# Antibody variants against a Methylobacterium protein of unassigned function

Target: MCHRLQILIALTLFAFPVQAAGPGRQATGIFERKEDGYEQGVVVKASGASGYVAEFSVGSRGCGGGVTMKGRSTGPRTILFSKTENGQTCRIMARYSPDLRSVALEEDGCLAWHGASCEFQGTLTRKGR

Starting Fv, with heavy (HC) and light (LC) chains each numbered sequentially: VH: QVQLVQSGAEVKKPGASVKVSCKAFGYTFLKYNIHWVRQAPGQGLEWVGWIGPHVGYTNYAQKFQGRVTMTRDTSISTAYMELSRLRSDDTAVYYCARNDERTLYFDIWGQGTMVTVSS VL: DIQMTQSPSSVSASVGDRVTIACRASESIKNDLNWYQQRPGKAPQLLIYADNKLVSGVPSRFSGSGSGTDFTLTINSLQPEDFATYYCQQMGSGHFTFGGGTKLEIK

This is the structural model for those sequences.
């Protein structure tokens, strides 16, 4: 009995690492960056108990794009968004500032969702509260 | 060789919708945006909006926001412009034109499509 | 949207004359201005882009100048084939407005 209990305690500690808590519900909102005919945006919403959905957008005079993706936290202030379509996977890592008033976006593999001369990558600031 | 070929003339009544097509030949469709420009009889050129080559990103002139929808079908290299709730002052020749993402000019134009809106 | 005011609305001139056409933007567009030629019954054709850059194959008698808000198209030594309407177009914002046009008539 004690041997099985010790094994269960040990297996619980090794087999079920707690996922890092995410930035919570305060990560939701509208974030934008606008300068000289170039604009970027993301709308982040909660989806279920621990997930997110975000709508990313970019626009310029000759380029544009958009994608809606599901995301899961990867750390206290980080969310990884991803989507796979037609064999192509777009990933966007969202890294929030400590006060959650801005978010730095880094994309990988997203060229099917925007033109060649614009990108989702950038640092966006919360609009409103 | 490089050209944009538009659908034929249309006659519509007020309140109807029209959908004009623009088929690209001789170039890689996904490398160029498609713009729509109209010209009422005896009048100047008026920019309507553009559609991007990839996901169909659109940008419309303020005047047409809410009445125009631009789409494209990349499998047949064709762009479309639909204008709803037509009025008599929408009577015009509608042109499509292309630009490269990095250049800011229209180098190739379609032949134009006459749309007549009359009671 | 940026407003483009083009003048004159029409001009009559003789072969060999020098003609100038003006465009004014409602706000600065730097040098993001194009000029198009449209012959009767035809689609427009690009002549000049980025204020003063001639498209390959356009005769050197055409030139553009200006900056900011005030731009001109000049045709030196007018030829019979230059009978057309000319439009400026701004590309300085996300919406690409045209001037009202200048109809060039040969006397």
């Amino acid at each position: 009995m004690c041997h099985r209990l010790q094994i269960l305690i040990a297996l619980t500690l090794f087999a079920f690492p707690v996922q890092a808590a995410g930035p919570g519900r305060q990560a939701t909102g509208i974030f934008e960056r606008k300068e000289d005919g170039y604009e970027q945006g993301v709308v982040v919403k909660a989806s279920g108990a621990s997930g997110y959905v975000a709508e990313f957008s970019v626009g310029s005079r000759g380029c544009g794009g958009g994608v809606t993706m599901k995301g899961r936290s990867t750390g206290p202030r980080t969310i990884l968004f991803s989507k796979t379509e037609n064999g192509q996977t777009c990933r966007i890592m969202a890294r929030y500032s400590p006060d959650l008033r801005s978010v730095a976006l880094e994309e990988d593999g997203c060229l099917a969702w925007h033109g060649a001369s614009c990108e989702f990558q950038g640092t966006l600031t919360r609009k409103g509260r | 060789q490089v050209q944009l070929v538009q659908s034929g003339a249309e006659v519509k009544k007020p309140g109807a919708s029209v959908k004009v097509s623009c088929k690209a030949f001789g170039y890689t469709f996904l490398k160029y945006n498609i713009h729509w420009v109209r010209q009422a009889p005896g009048q100047g050129l008026e920019w309507v909006g553009w559609i991007g080559p990839h996901v169909g990103y659109t940008n419309y002139a303020q005047k047409f926001q809410g009445r125009v929808t631009m789409t494209r079908d990349t499998s047949i290299s064709t762009a479309y412009m639909e204008l709803s709730r037509l009025r008599s002052d929408d009577t015009a020749v509608y042109y499509c034109a292309r630009n490269d993402e990095r250049t800011l000019y229209f180098d190739i134009w379609g032949q134009g499509t006459m749309v007549t809106v009359s009671s | 949207d940026i407003q483009m005011t083009q003048s004159p609305s029409s001009v009559s001139a003789s072969v060999g004359d020098r003609v100038t056409i003006a465009c004014r933007a409602s706000e600065s567009i730097k040098n993001d201005l194009n000029w198009y030629q449209q012959r009767p019954g035809k689609a427009p054709q690009l002549l000049i882009y980025a204020d003063n850059k001639l498209v390959s194959g356009v005769p050197s008698r055409f030139s553009g100048s200006g900056s900011g808000t005030d731009f001109t198209l000049t045709i030196n030594s007018l030829q019979p084939e230059d009978f057309a309407t000319y439009y400026c177009q701004q590309m300085g914002s996300g919406h690409f407005t045209f001037g009202g046009g200048t109809k060039l008539e040969i006397k």

All structures and binding outcomes here were computed rather than measured.

## HC Gly52Thr and Arg102Tyr

HC Gly52 had no consistent contact, and HC Arg102 rested on target Ser117. Compared with the start, this mutant showed a large gain in predicted affinity and became the baseline. Thr52 grazed target Gly64 and Tyr102 kept the Ser117 contact, modest changes that did not explain the gain.

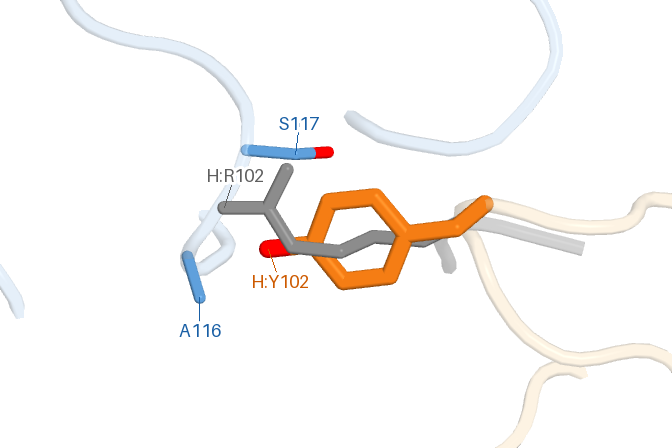
HC Arg102Tyr beside target Ala116 and Ser117, with the old side chain gray, the new one orange and target residues blue. Only one of the repeated predictions is pictured each time, with dashes for its possible hydrogen bonds; some don't hold up in repeat predictions, and the text doesn't count them.

## HC Val55Leu and LC Met91Val

HC Val55 lay against target Trp113 and His114, while the LC Met91 backbone hydrogen-bonded to target Arg61. Against the baseline, the pair was predicted to lose heavily on binding. Both replacements kept those contacts, but HC His54 lost its bond to target Leu111, perhaps because the longer leucine shifted their shared loop.

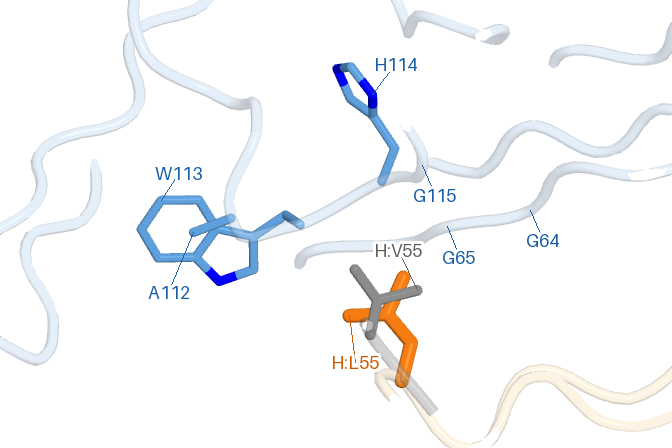
HC Val55Leu near target Trp113 and His114.

## HC His54Lys with LC Met91Val and Gly92Arg

HC His54 hydrogen-bonded to the target's Leu111 backbone. LC Met91 bonded to target Arg61, which LC Gly92 only brushed. The replacements made the binder more potent in prediction, and all three were carried forward. Lys54 reached the backbones of both target Leu111 and His114, Val91 kept its bond, and Arg92 formed a salt bridge with target Asp36, though near the like-charged Arg61. Either new interaction could have helped.

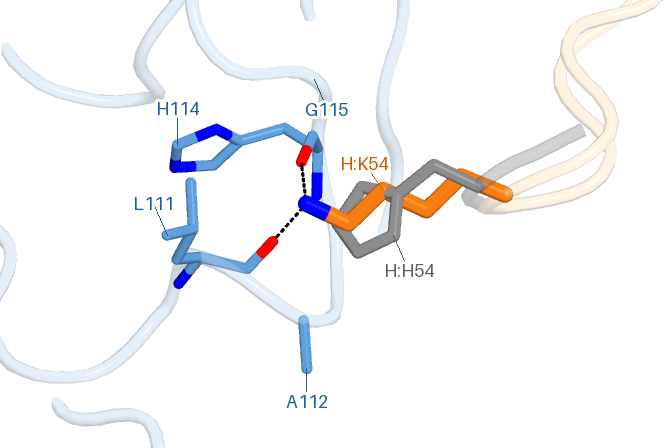
HC His54Lys near target Leu111 and His114.

## HC Val55Leu and Tyr102Glu with LC Gly94Leu

HC Val55 touched target Trp113 and His114, HC Tyr102 met target Ser117, and LC Gly94 skimmed target Arg61. Following these replacements, modelled binding was sharply reduced. The mutant could not be placed reliably, so contacts offered no explanation, although Val55Leu had now featured in two large losses.

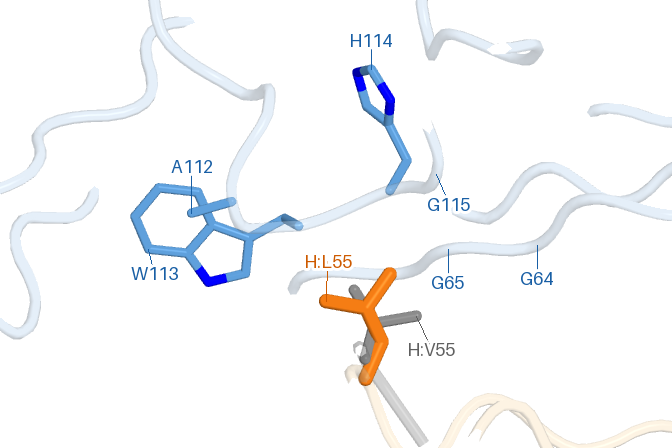
HC Val55Leu with target Ala112, Trp113 and His114.

## HC Val55Met and Leu104His

HC Val55 sat on target Trp113 and His114, and HC Leu104 on target Arg61. The binder with both replacements was a much weaker predicted hit than the baseline. No dependable complex emerged, leaving the cause open.

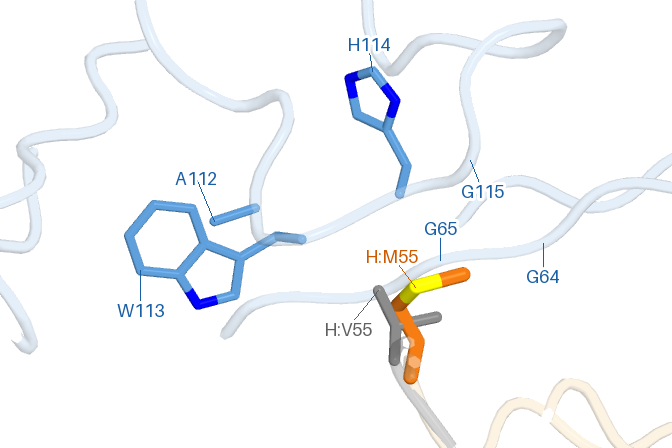
HC Val55Met near target Trp113 and His114.

## HC Trp50His and Leu104Glu

HC Trp50 covered target Arg61, Gly62 and Cys63, with HC Leu104 also against that arginine. The computed binding call was a large loss. The mutant's placement was uncertain, but giving up two hydrophobic surfaces may have cost more than a negative charge near Arg61 could repay.

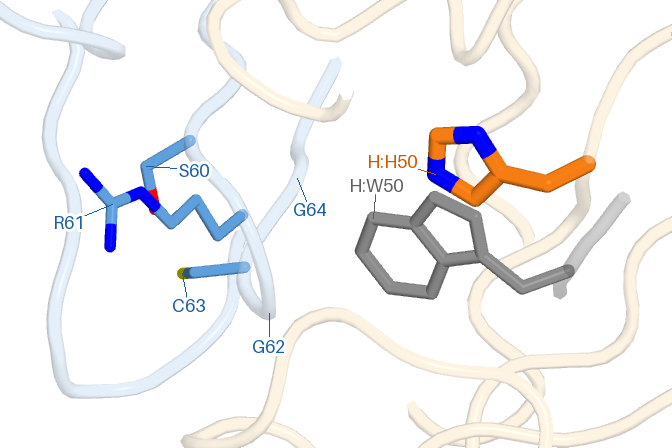
HC Trp50His beside target Arg61, Gly62 and Cys63.

## HC Trp50Tyr and LC Val91Trp

HC Trp50 spanned target Arg61 to Cys63, and the LC Val91 backbone bonded to Arg61. Relative to the baseline, this mutant showed a steep loss of predicted affinity. Tyr50 bonded to the target's Ser60 backbone and Trp91 pressed against Arg61, but the arginine lost its salt bridge to LC Asp32 and its contact with LC Phe96. The new tryptophan may have crowded that pocket.

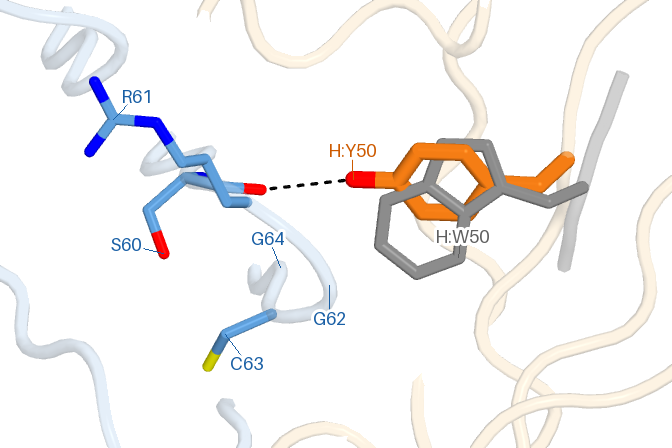
HC Trp50Tyr beside target Ser60 through Gly64.

## HC Tyr57Phe and LC Asp32Gly

HC Tyr57 lay across target Gly59, Gly64 and Gly65, while LC Asp32 paired with target Arg61. The mutant was expected to lose to the baseline by a wide margin. Phe57 no longer reached Gly59, Gly32 made no lasting contact, and Arg61 also parted from HC Trp50 and LC Val91. Removing the arginine's countercharge plausibly loosened its whole pocket.

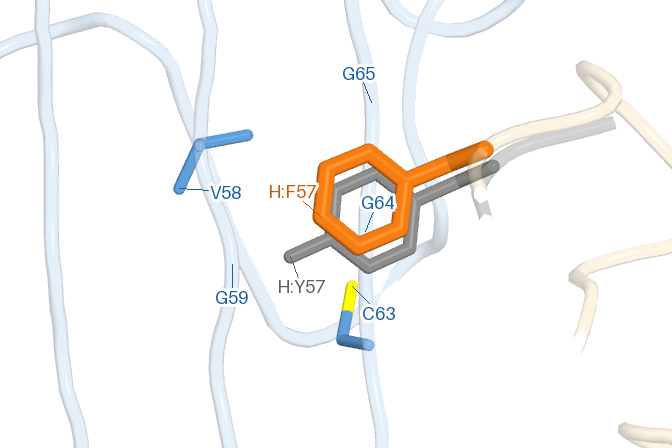
HC Tyr57Phe near target Gly59, Gly64 and Gly65.

## HC Lys54Val with LC Lys30His and Phe96Glu

HC Lys54 bonded to target Leu111 and His114, LC Lys30 grazed target Asp36, and LC Phe96 flanked target Arg61. These replacements rendered the binder far less potent in the predictions. No trustworthy arrangement was found, though valine cannot form lysine's side-chain hydrogen bonds and glutamate lacks phenylalanine's flat face.

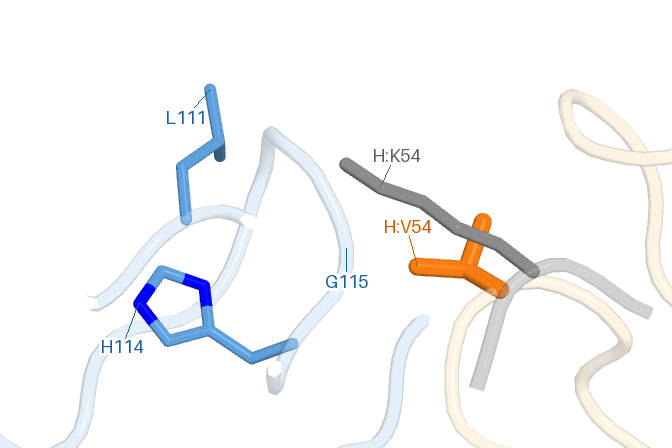
HC Lys54Val, overlaid on the baseline's pose, near target Leu111, His114 and Gly115.

## LC Val55His, Arg92Gly and Gly94Leu

LC Val55 had no regular target contact, LC Arg92 bridged to target Asp36 close to Arg61, and LC Gly94 scarcely met Arg61. After the replacements, predicted binding was enhanced, making this the baseline. His55 still made no contact and Gly92 gave up the salt bridge, while Leu94 nestled against target Gly37, Glu39, Ser60 and Arg61. Added packing and relief of charge repulsion may both have contributed.

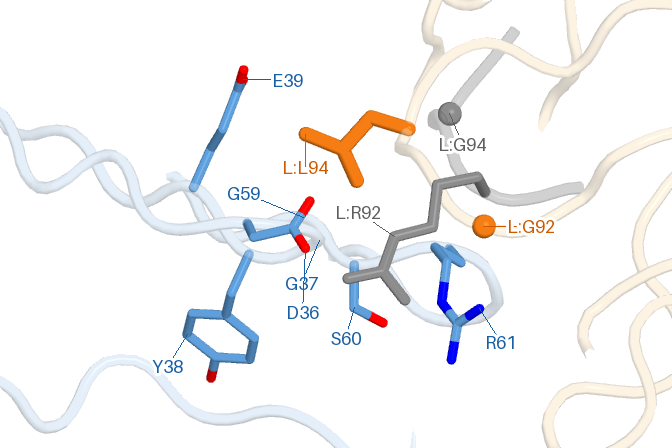
LC Gly94Leu and Arg92Gly near target Asp36, Gly37, Glu39, Ser60 and Arg61.

## HC Val55Ile with LC Asp32Asn and Ser93Gln

HC Val55 contacted target Trp113 and His114. LC Asp32 held target Arg61 in a salt bridge, and LC Ser93 brushed it. This binder was a weaker computed hit than the baseline. Ile55 and Gln93 kept their predecessors' contacts, but neutral Asn32 offered only a hydrogen bond, suggesting that the charge mattered.

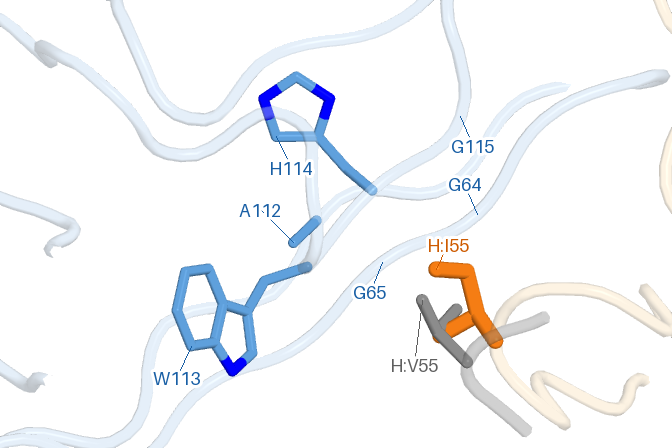
HC Val55Ile near target Trp113 and His114.

## HC Tyr57His with LC Val91Phe and Leu94Phe

HC Tyr57 covered target Val58, Gly59 and Gly64. LC Val91 bonded to target Arg61, and LC Leu94 occupied the adjoining patch. The predicted binding call was a loss. Phe94 added target Tyr38 and Gly59, and Phe91 kept its bond, but His57 retained only Gly64. HC Trp50 and LC Phe96 also left Arg61, possibly displaced by the added rings.

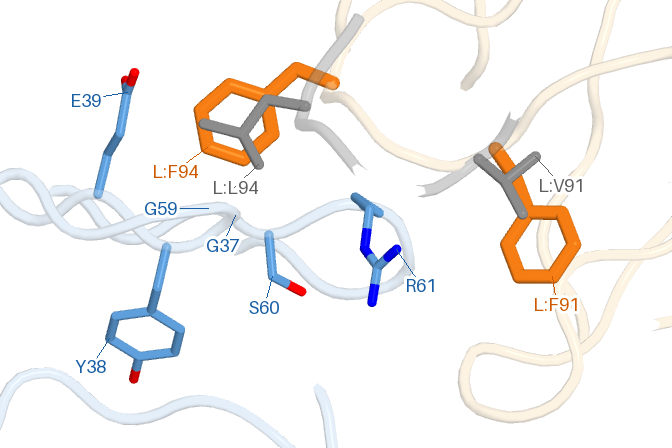
LC Leu94Phe and Val91Phe near target Tyr38, Gly59 and Arg61.

## HC Asn33Thr, Lys54Tyr and Tyr102Ser

HC Asn33 bonded to the target's Gly62 backbone, HC Lys54 engaged target Leu111, Ala112 and His114, and HC Tyr102 touched target Ser117. Compared with the baseline, modelled affinity fell greatly. Thr33 preserved its bond, but Tyr54 traded two backbone partners for one, target Gly64, and Ser102 lost contact. Either of the latter changes could account for the drop.

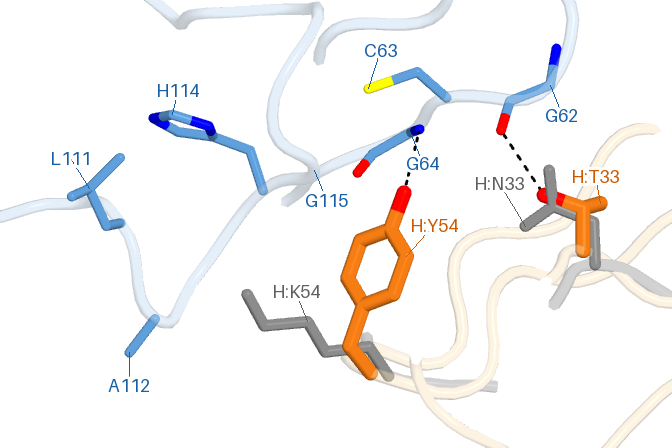
HC Lys54Tyr and Asn33Thr near target Gly62, Gly64, Leu111 and His114.

## HC Thr52Val and Tyr57Leu

HC Thr52 just reached target Gly64, while HC Tyr57 lay over target Val58, Gly59 and Gly64. Against the baseline, the pair was predicted to lose badly. Val52 settled onto Gly64, but Leu57 met only target Gly64 and Gly65, and HC Trp50 lost target Arg61. Branched leucine probably fitted these glycine-rich strands less well than a broad ring.

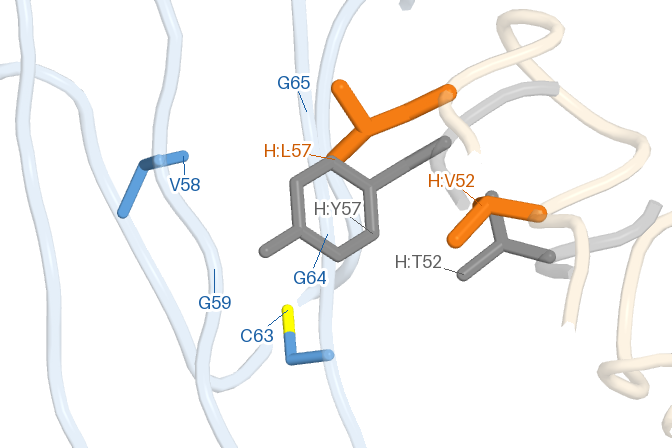
HC Tyr57Leu and Thr52Val near target Val58, Gly59, Gly64 and Gly65.

## HC Lys54Tyr with LC Gly92Arg and Leu94Trp

HC Lys54 bonded to target Leu111 and His114, LC Gly92 skimmed target Asp36 and Arg61, and LC Leu94 lay between target Gly37 and Arg61. The replacements left the binder much less potent, as modelled. Tyr54 merely grazed His114, Arg92 restored both the Asp36 salt bridge and the like charge beside Arg61, and Trp94 spread wider but lost Arg61. The missing lysine bonds were a likely contributor.

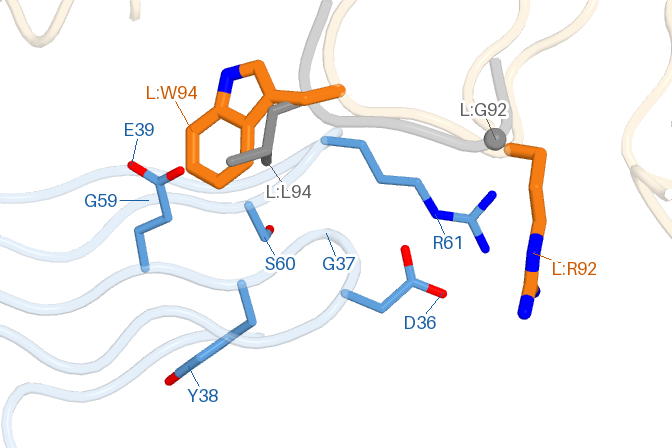
LC Leu94Trp and Gly92Arg near target Asp36, Tyr38 and Arg61.

## HC Thr52Tyr and Leu104His with LC Val91Ile

HC Thr52 lightly touched target Gly64, while HC Leu104 and LC Val91 both engaged target Arg61. Following the replacements, predicted binding was greatly reduced. Tyr52 covered target Gly62 to Gly64 and Gly115, and both His104 and Ile91 leaned on Arg61. However, HC Trp50 lost Arg61 and HC Tyr102 lost target Ser117, so the extra bulk may have displaced more useful contacts.

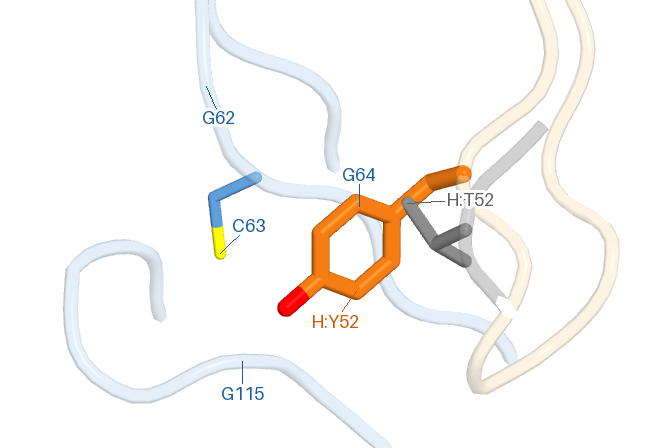
HC Thr52Tyr near target Gly62, Cys63, Gly64 and Gly115.

## What this target wants from a binder

The best design came from the tenth mutant and was predicted to bind far better than the start. It carried HC Gly52Thr, His54Lys and Arg102Tyr with LC Val55His, Met91Val and Gly94Leu.

Final sequences: VH: QVQLVQSGAEVKKPGASVKVSCKAFGYTFLKYNIHWVRQAPGQGLEWVGWITPKVGYTNYAQKFQGRVTMTRDTSISTAYMELSRLRSDDTAVYYCARNDEYTLYFDIWGQGTMVTVSS VL: DIQMTQSPSSVSASVGDRVTIACRASESIKNDLNWYQQRPGKAPQLLIYADNKLHSGVPSRFSGSGSGTDFTLTINSLQPEDFATYYCQQVGSLHFTFGGGTKLEIK

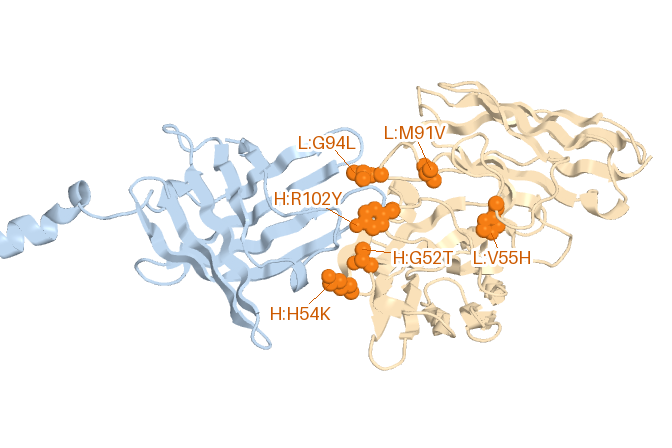
The final complex, with the target pale blue, the binder pale orange and side chains that differ from the start as orange spheres.

The predictions favor enclosing target Arg61 with a negative charge from LC Asp32, a backbone hydrogen bond from LC Val91, and hydrophobic walls from HC Trp50, HC Leu104, LC Leu94 and LC Phe96.

They also favor polar groups that reach the target's backbone: HC Asn33 at Gly62, HC Lys54 at Leu111 and His114, and HC Glu101 at Ala116 and Ser117. Tyrosines suit HC 57, over the glycine-rich strands, and HC 102, against target Ser117, while compact HC Val55 suits target Trp113 and His114.

The predictions argue against neutralizing LC Asp32, enlarging HC Val55, replacing HC Trp50, or putting aromatic rings at LC 91 or 94. Because every mutant combined replacements, these preferences remain inferences about individual positions.